Researcher: The target is a bacterial demethylmenaquinone methyltransferase, possibly just one domain of it. The site combines a helical stretch near the start of its chain with loop and strand residues near the end.

The target sequence is: MGLKHSYTLISPFYDAVLAAATRAARVRSLAALPQAPARVLLSGVGTGLDLPLLPTQHRYTGIDLTHAMLRRAVPRAAPLDFCCVQGDAQRLPFADGSFDHVVLHLILAVLPNPFACLSETARVLVPGGSVLIFDKFLQPRQWAPVRRLLNPVVSRIATRLDVVFEEVLEQTPQLVLESDQPALAAGWFRRIRLKRV

The starting minibinder, 78 residues long, is: SDNDADDADPNTITLKFKDENGEPSEKLTLDIPQSPKALQAMYNSFMSMKDFLRAAGVSEARLDRQQAKLEAAKARLQ

This is the structural model for those sequences.
Amino acid sequence: MGLKHSYTLISPFYDAVLAAATRAARVRSLAALPQAPARVLLSGVGTGLDLPLLPTQHRYTGIDLTHAMLRRAVPRAAPLDFCCVQGDAQRLPFADGSFDHVVLHLILAVLPNPFACLSETARVLVPGGSVLIFDKFLQPRQWAPVRRLLNPVVSRIATRLDVVFEEVLEQTPQLVLESDQPALAAGWFRRIRLKRV
Amino acid sequence: SDNDADDADPNTITLKFKDENGEPSEKLTLDIPQSPKALQAMYNSFMSMKDFLRAAGVSEARLDRQQAKLEAAKARLQ
């Protein structure tokens, strides 16, 4: 049964609605990328829904665990300087200080080990680099079992549905919070920026 | 708008989202499936997501109209 099978049970309607509903928030998250050309990692690039939204001056690397996702992403990157890598966001196949910015859209909350993901993100960033996060997190003091009962689709996935961002960030002192804004659904989704110290 | 040409096609549903400032954002139009199984799956997903859709700015009137379209489609396929 693994995470991959749980993912494939999500309704196409749910995927289409989530993608459309989050587009404006993803655009606003990506607006934090600077004007000056930079090296940007798209960690968990998936099928590349963000790629058409990206400014063209940067050098992009997309990483995703599955080859099939990357094959769907590549055509969306046509105007960009883009390369893709098959790999695990929890153990990045890049040297320390390889990127100026890392984008974590809709991935951190679904990983088996979000702590490893943030730790690896910090490692591959230069000091002073930034992390752009857009994701749905369990708010502090929420009871995860009650939320699972109220969302049958989420219960059937049953992987990392109870990620509390503040607990994950505490484990990664190299990353400090710059901003944290409610982005969608009364703060269920948050737009977060971190800086590597 | 919420009650205009976007609802004329009985074979589609349309959702209109708002951004964090309450301003119009994305419009999503989806074909209503013609198979009973796929239609039931879409209906179940729509009903389970109504609270999220409302929070994402879809008006109650629009939700009611799209639900009615799905229910009519289900009746036609029986």

Modeller: All structures here are computed, and each effect on binding is a prediction drawn from the modelled interface, with nothing measured. Initially, the binder's two strands and first helix lie against target Phe13, Val17, Ala20 and Ala21. Binder Glu20 forms salt bridges with target Arg28 and Arg191, and binder Glu26 with target Arg23.

Researcher: With that as the baseline, what does proline in place of Asp31, in the binder's second strand, do?

Modeller: Computed binding is essentially unchanged. Neither side chain has a steady hold on the target, which may explain the indifference. The baseline stays.

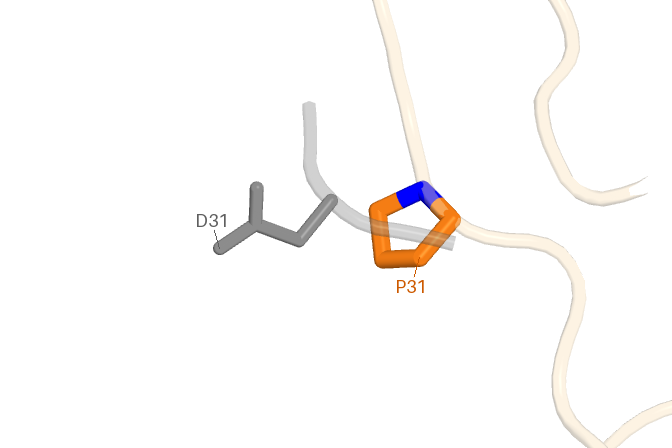
Proline in place of binder Asp31, with the old side chain gray and the new one orange; target residues, blue in close-ups, are too distant to appear here. Throughout, dashed lines are the polar contacts of just the one model drawn; the text follows the consensus of the predictions, so the two can differ.

Researcher: What about tyrosine in place of Leu15 in the first strand, with glutamate in place of Ala55 in the first helix?

Modeller: That is a predicted gain, and becomes the baseline. Ala55 rested against target Ala185, whereas the longer, negative glutamate reaches target Phe189 and forms a salt bridge with target Lys136. Tyr15 only grazes target Phe13, which the leucine packed against. The charge pair is a plausible cause, but the mutations arrive together.

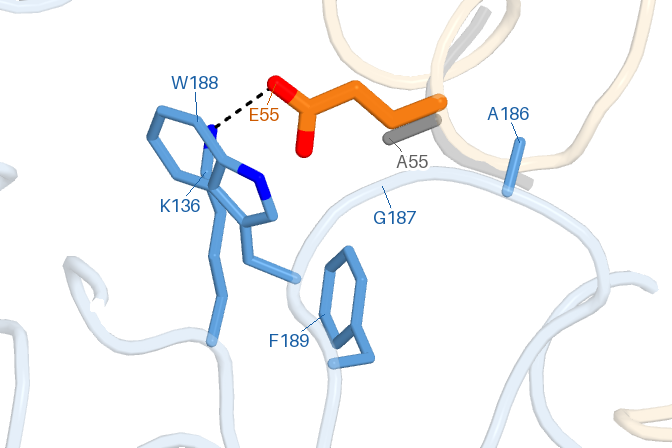
Glutamate in place of binder Ala55 near target Lys136 and Phe189, with the old binder laid onto the new pose.

Researcher: And aspartate in place of the binder's loop residue Glu20, with histidine in place of Phe52 in the first helix?

Modeller: Computed binding goes down sharply, so the baseline stands. Asp20 retains the salt bridges to target Arg28 and Arg191 and hydrogen-bonds to the target's Leu184 backbone, but loses the glutamate's packing. The more polar His52 abandons the patch Phe52 covered: target Leu18, Ala21, Thr22 and Phe189. Either mutation could be responsible.

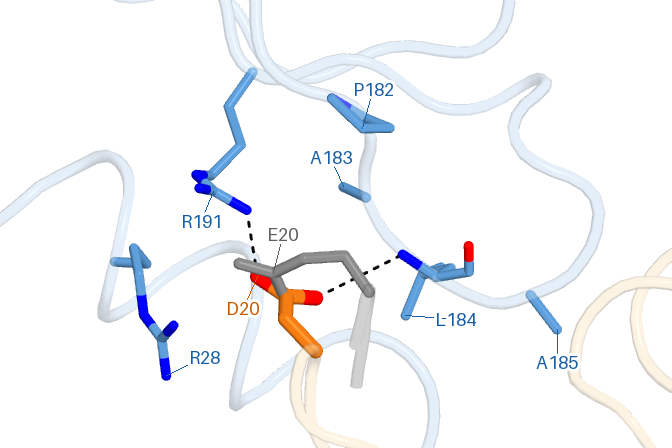
Aspartate in place of binder Glu20, near target Arg28, Leu184 and Arg191.

Researcher: How about asparagine in place of Ser25 in the second strand, plus leucine in place of Ala56 in the first helix?

Modeller: The predicted effect is negative, and neither is kept. Position 25 just brushes target Ala24 either way. Leu56 reaches target Leu184, but binder Phe52 leaves target Ala21 and binder Asp19 loses a salt bridge with target Arg28. The added bulk may displace its neighbours.

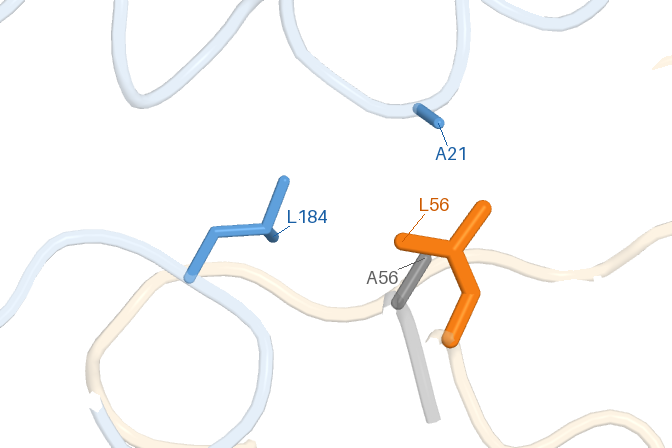
Leucine in place of binder Ala56, beside target Ala21 and Leu184.

Researcher: What happens with methionine in place of Phe17, in the first strand?

Modeller: This design is expected to be a much weaker binder and is dropped. Both side chains lie against target Ala20 and Ala21, though the salt bridge from binder Asp19 to target Arg28 disappears. The contacts hardly explain so large a loss. Perhaps a rigid ring covers those small alanines better and steadies the adjoining binder loop.

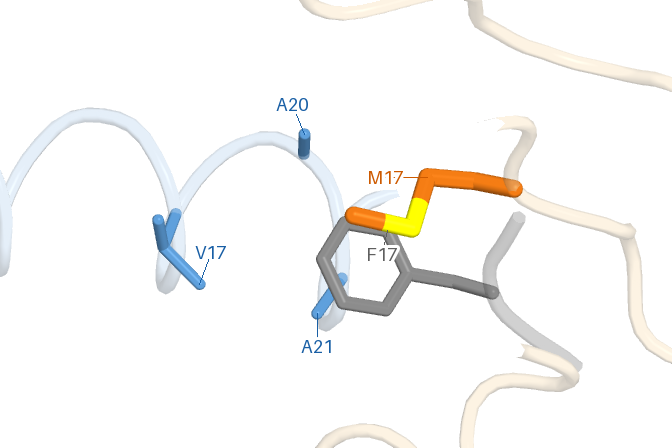
Methionine in place of binder Phe17, near target Val17, Ala20 and Ala21.

Researcher: And isoleucine in place of Phe52?

Modeller: A predicted loss, leaving the baseline as it is. Isoleucine keeps target Thr22 and Phe189 but gives up Leu18 and Ala21, which binder Met49 and Ala56 respectively pick up. Greasiness alone seems insufficient, and the patch probably suits the breadth of a phenyl ring.

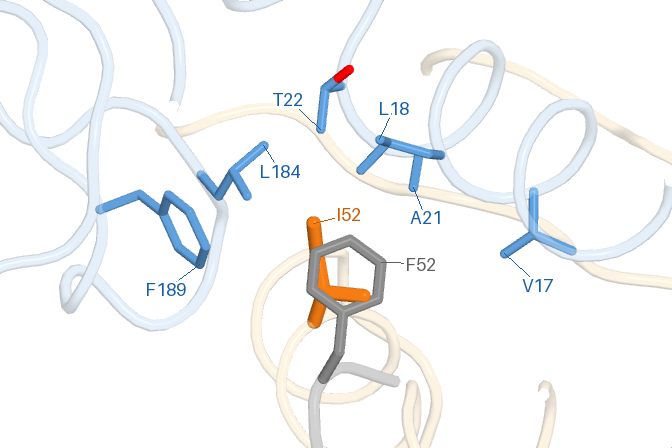
Isoleucine in place of binder Phe52, near target Leu18, Ala21, Thr22 and Phe189.

Researcher: What does glutamine in place of Met42, in the first helix, give?

Modeller: Computed binding goes up, making this the baseline. Glutamine is similar in length but more polar, and still packs against target Phe13. Farther along, binder Glu55 gains a backbone hydrogen bond with target Ala185 and contact with Gly187. The helix may sit better, as the local contacts don't explain the gain.

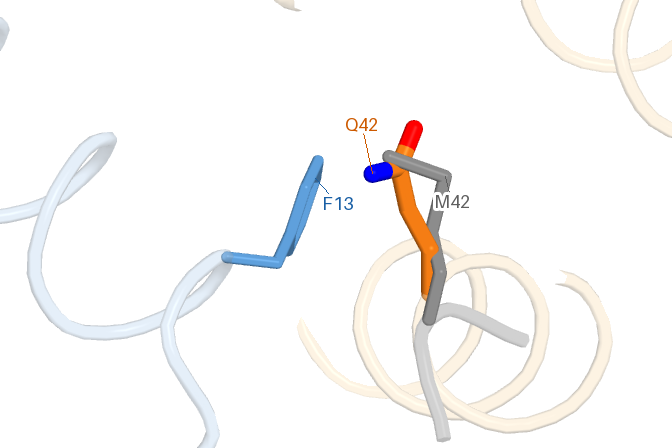
Glutamine in place of binder Met42, beside target Phe13.

Researcher: Suppose we have methionine in place of Glu20, glutamine in place of Leu30 in the second strand, and arginine in place of Met49 in the first helix?

Modeller: The predicted effect is strongly negative, so the baseline holds. The binder takes a different pose. Met20 has no salt bridges, while Gln30 and Arg49 leave target Phe13 and hydrogen-bond elsewhere, around target Ala31 and Leu53 respectively. Losing both charge pairing and nonpolar cover likely undermines the original fit, though the blame can't be divided.

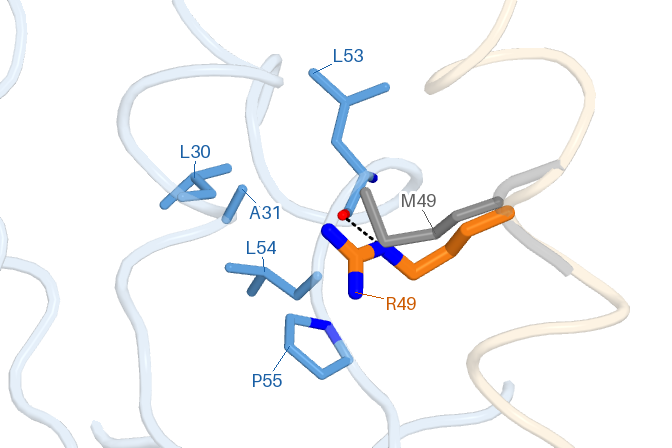
Arginine in place of binder Met49 near target Leu53 and Pro55, with the old binder laid onto the new pose.

Researcher: What about phenylalanine in place of Tyr15, aspartate in place of Glu26 in the second strand, and arginine in place of Ala72 in the second helix?

Modeller: This one is expected to be a stronger binder, and all three carry forward. Phe15 packs against target Phe13, as the tyrosine does in the previous baseline. The shorter Asp26 keeps the salt bridge with target Arg23 but leaves Ala20, and position 72 stays off the interface. Binder Asp19 now packs against target Arg28, and binder Leu53 against target Val17. No single mutation can take the credit.

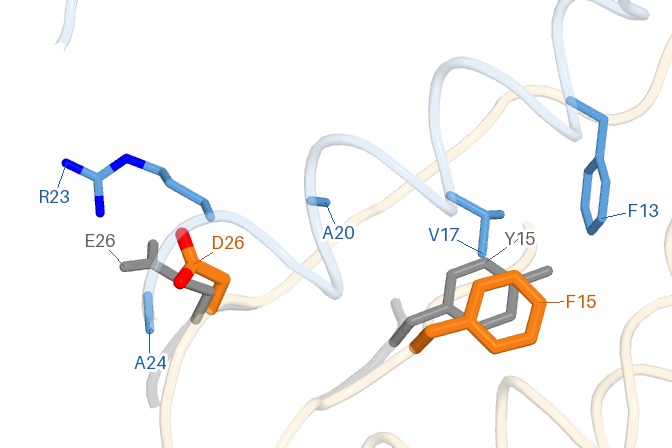
Aspartate in place of binder Glu26 and phenylalanine in place of binder Tyr15, near target Arg23 and Phe13.

Researcher: And arginine in place of Leu53, in the first helix?

Modeller: A large predicted loss, so leucine stays. No reliable bound arrangement emerges. Leu53 sits against target Val17, and a charge is presumably hard to accommodate on that nonpolar surface.

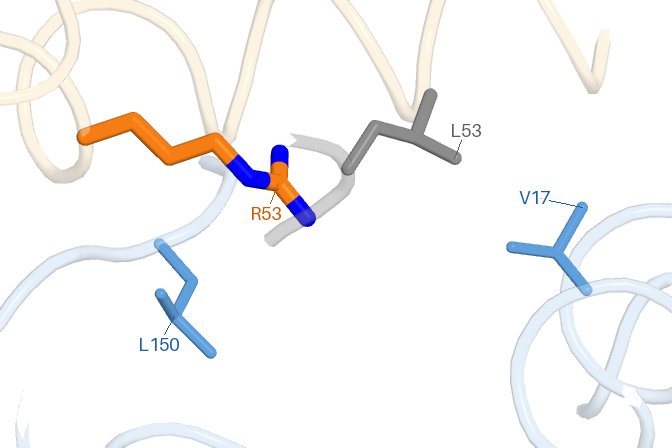
Arginine in place of binder Leu53 near target Val17 and Leu150, with the variant laid onto the earlier pose.

Researcher: What does leucine in place of Ala56 do on its own?

Modeller: Computed binding falls steeply, and the alanine remains. Leucine presses against target Ala21, which alanine only skims. Meanwhile binder Asp19 lets go of target Arg28, and binder Glu20 of target Leu184. Both designs with Leu56 lose the Asp19 salt bridge, suggesting that bulk here unsettles the acidic loop.

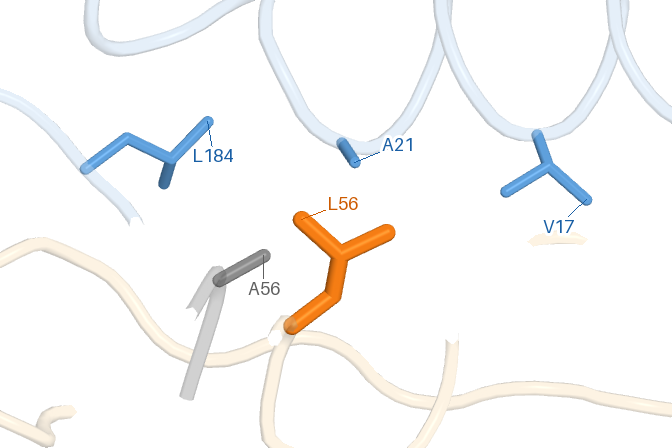
Leucine in place of binder Ala56, near target Val17, Ala21 and Leu184.

Researcher: How about aspartate in place of Glu20, proline in place of Ser45 in the first helix, and tryptophan in place of Glu55?

Modeller: The predicted effect is heavily negative, and none is adopted. The binder has no dependable placement, so the reasons are inferences. Proline can disrupt a helix and lacks the hydroxyl of Ser45, which hydrogen-bonds to target Ser11. Tryptophan cannot form a salt bridge with target Lys136, and aspartate shortens the loop's reach.

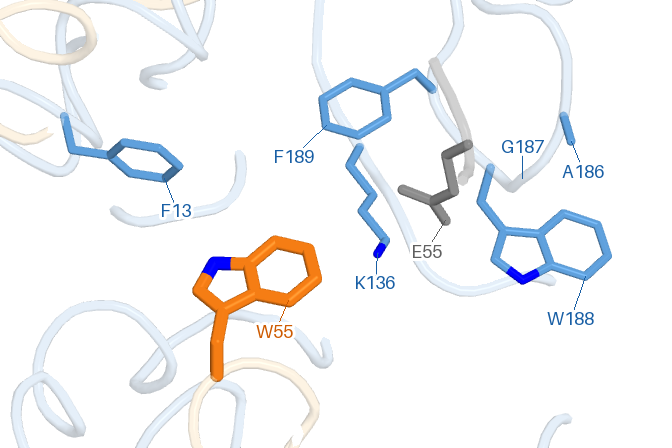
Tryptophan in place of binder Glu55 near target Lys136 and Phe189, with the variant laid onto the earlier pose.

Researcher: And tyrosine in place of both Phe15 and Phe17, with leucine in place of Glu20?

Modeller: Expect a far weaker binder, with the baseline unchanged. The predicted placement is again uncertain. Leucine cannot pair with target Arg28 and Arg191, and Tyr17 would bring a hydroxyl toward the target's alanines. Tyr15 appears in earlier baselines, making it the least likely culprit.

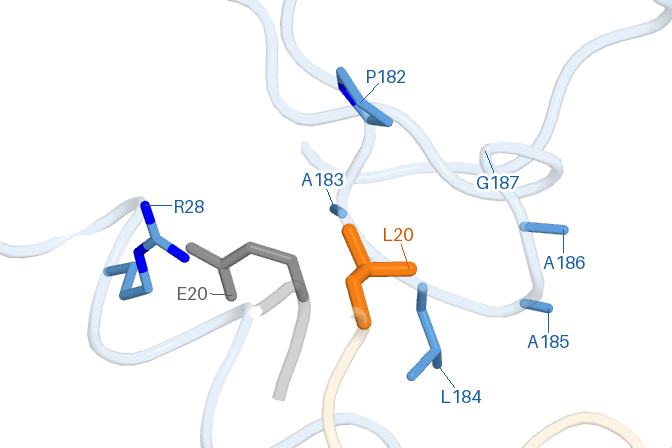
Leucine in place of binder Glu20, near target Arg28, Ala183 and Leu184.

Researcher: What if there is tyrosine in place of Ile13 in the first strand, and of Phe46 and Phe52 in the first helix?

Modeller: Computed binding drops a long way, and the design is set aside. Tyr13 makes fuller contact with target Phe13, and Tyr46 keeps its own. But Tyr52 retains only target Phe189, losing Val17, Leu18, Ala21 and Thr22, and binder Asp26 loses its salt bridge with target Arg23. The hydroxyl at 52 may fit poorly, although it isn't tested alone.

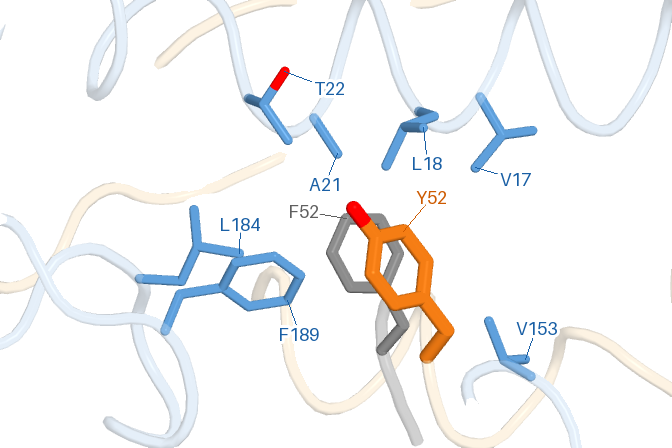
Tyrosine in place of binder Phe52, near target Val17, Leu18, Thr22 and Phe189.

Researcher: What about methionine in place of each of Gln42, Leu53 and the second helix's Lys74?

Modeller: There is no appreciable predicted change, so the baseline is retained. Met42 still meets target Phe13, Met53 keeps a nonpolar contact with target Val17, and position 74 has no lasting contact either way. Undoing the earlier gain at 42 shows no net cost, so that gain may depend on context or be offset here.

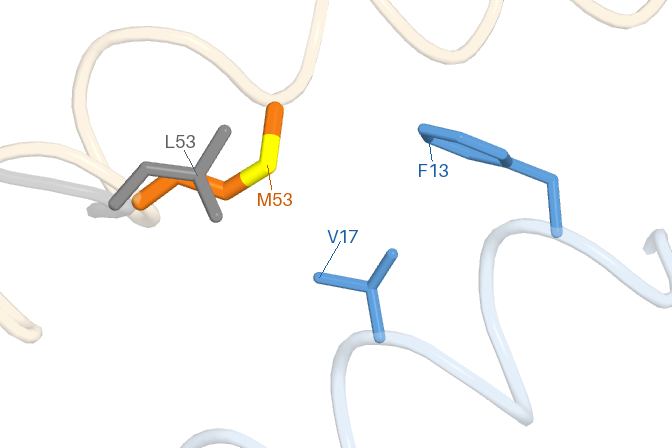
Methionine in place of binder Leu53, near target Phe13 and Val17.

Researcher: And methionine in place of Arg54 in the first helix, with serine in place of Glu55?

Modeller: That brings a large predicted loss and is not kept. Position 54 gives up only a glancing contact with target Ala186. Short, neutral Ser55 loses the salt bridge to target Lys136, the backbone hydrogen bonds to Ala185 and Ala186, and the packing against Phe189. Binder Phe52 also slips off target Leu18 and Thr22. This suggests, without isolating it, that Glu55 anchors this end of the helix.

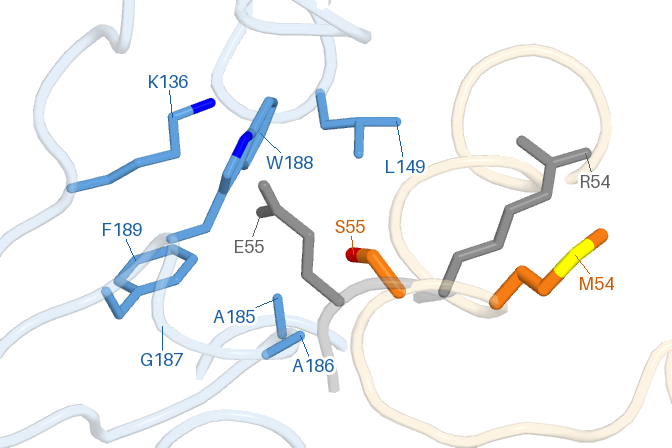
Serine in place of binder Glu55 and methionine in place of binder Arg54, near target Lys136, Ala186 and Phe189.

Researcher: How does the binder fare with lysine in place of Glu20, tryptophan in place of Leu28 in the second strand, and methionine in place of Phe52?

Modeller: The predicted effect is severely negative, and the baseline stays. No trustworthy complex emerges. Lysine would face the like charges of target Arg28 and Arg191. Tryptophan may crowd target Ala16, Val17 and Ala20, where leucine fits, and methionine removes the ring at 52. Any of these could contribute.

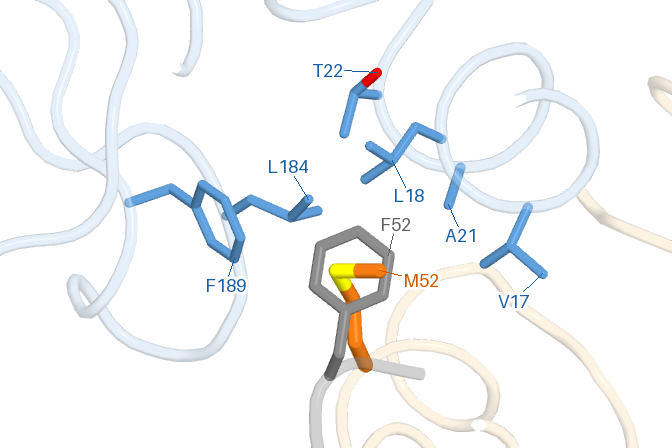
Methionine in place of binder Phe52, near target Val17, Leu18, Ala21 and Phe189.

Researcher: Which design comes out best overall?

Modeller: The one carrying Phe15, Asp26, Gln42, Glu55 and Arg72. It is expected to be a much stronger binder than the start, and its interface is predicted with confidence.

Its sequence is: SDNDADDADPNTITFKFKDENGEPSDKLTLDIPQSPKALQAQYNSFMSMKDFLREAGVSEARLDRQQAKLERAKARLQ

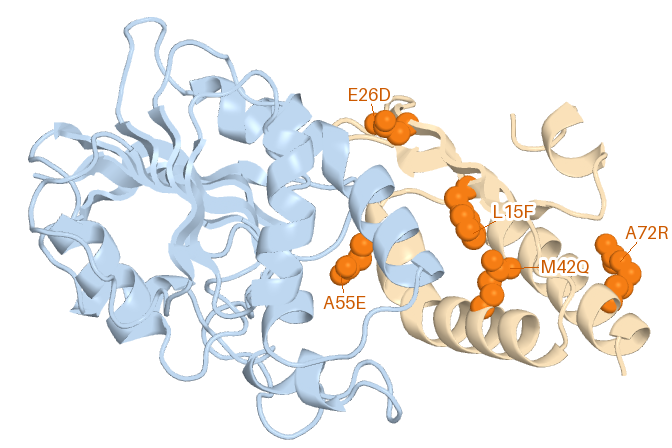
The whole final complex, with the target pale blue, the binder pale orange and side chains that differ from the start as orange spheres.

Researcher: So what does this target want from a binder?

Modeller: The predictions favor a nonpolar centre with acidic edges. Binder Phe15, Leu30, Phe46 and Met49 gather around target Phe13, where Gln42 also fits and Ser45 hydrogen-bonds to nearby target Ser11. Binder Leu28 and a leucine or methionine at 53 cover target Val17. Phenylalanine is preferred at binder 17, over target Ala20 and Ala21, and at 52, reaching from the target's helix to its Phe189.

At the edges, binder Asp19 pairs with target Arg28, Glu20 with target Arg28 and Arg191, an acid at 26 with target Arg23, and Glu55 with target Lys136. Every design replacing Glu20 or Glu55 is predicted to be much weaker, though always alongside other mutations. The predictions argue most directly against losing the ring at 17 or 52, putting arginine at 53, or crowding position 56 with a side chain as bulky as leucine.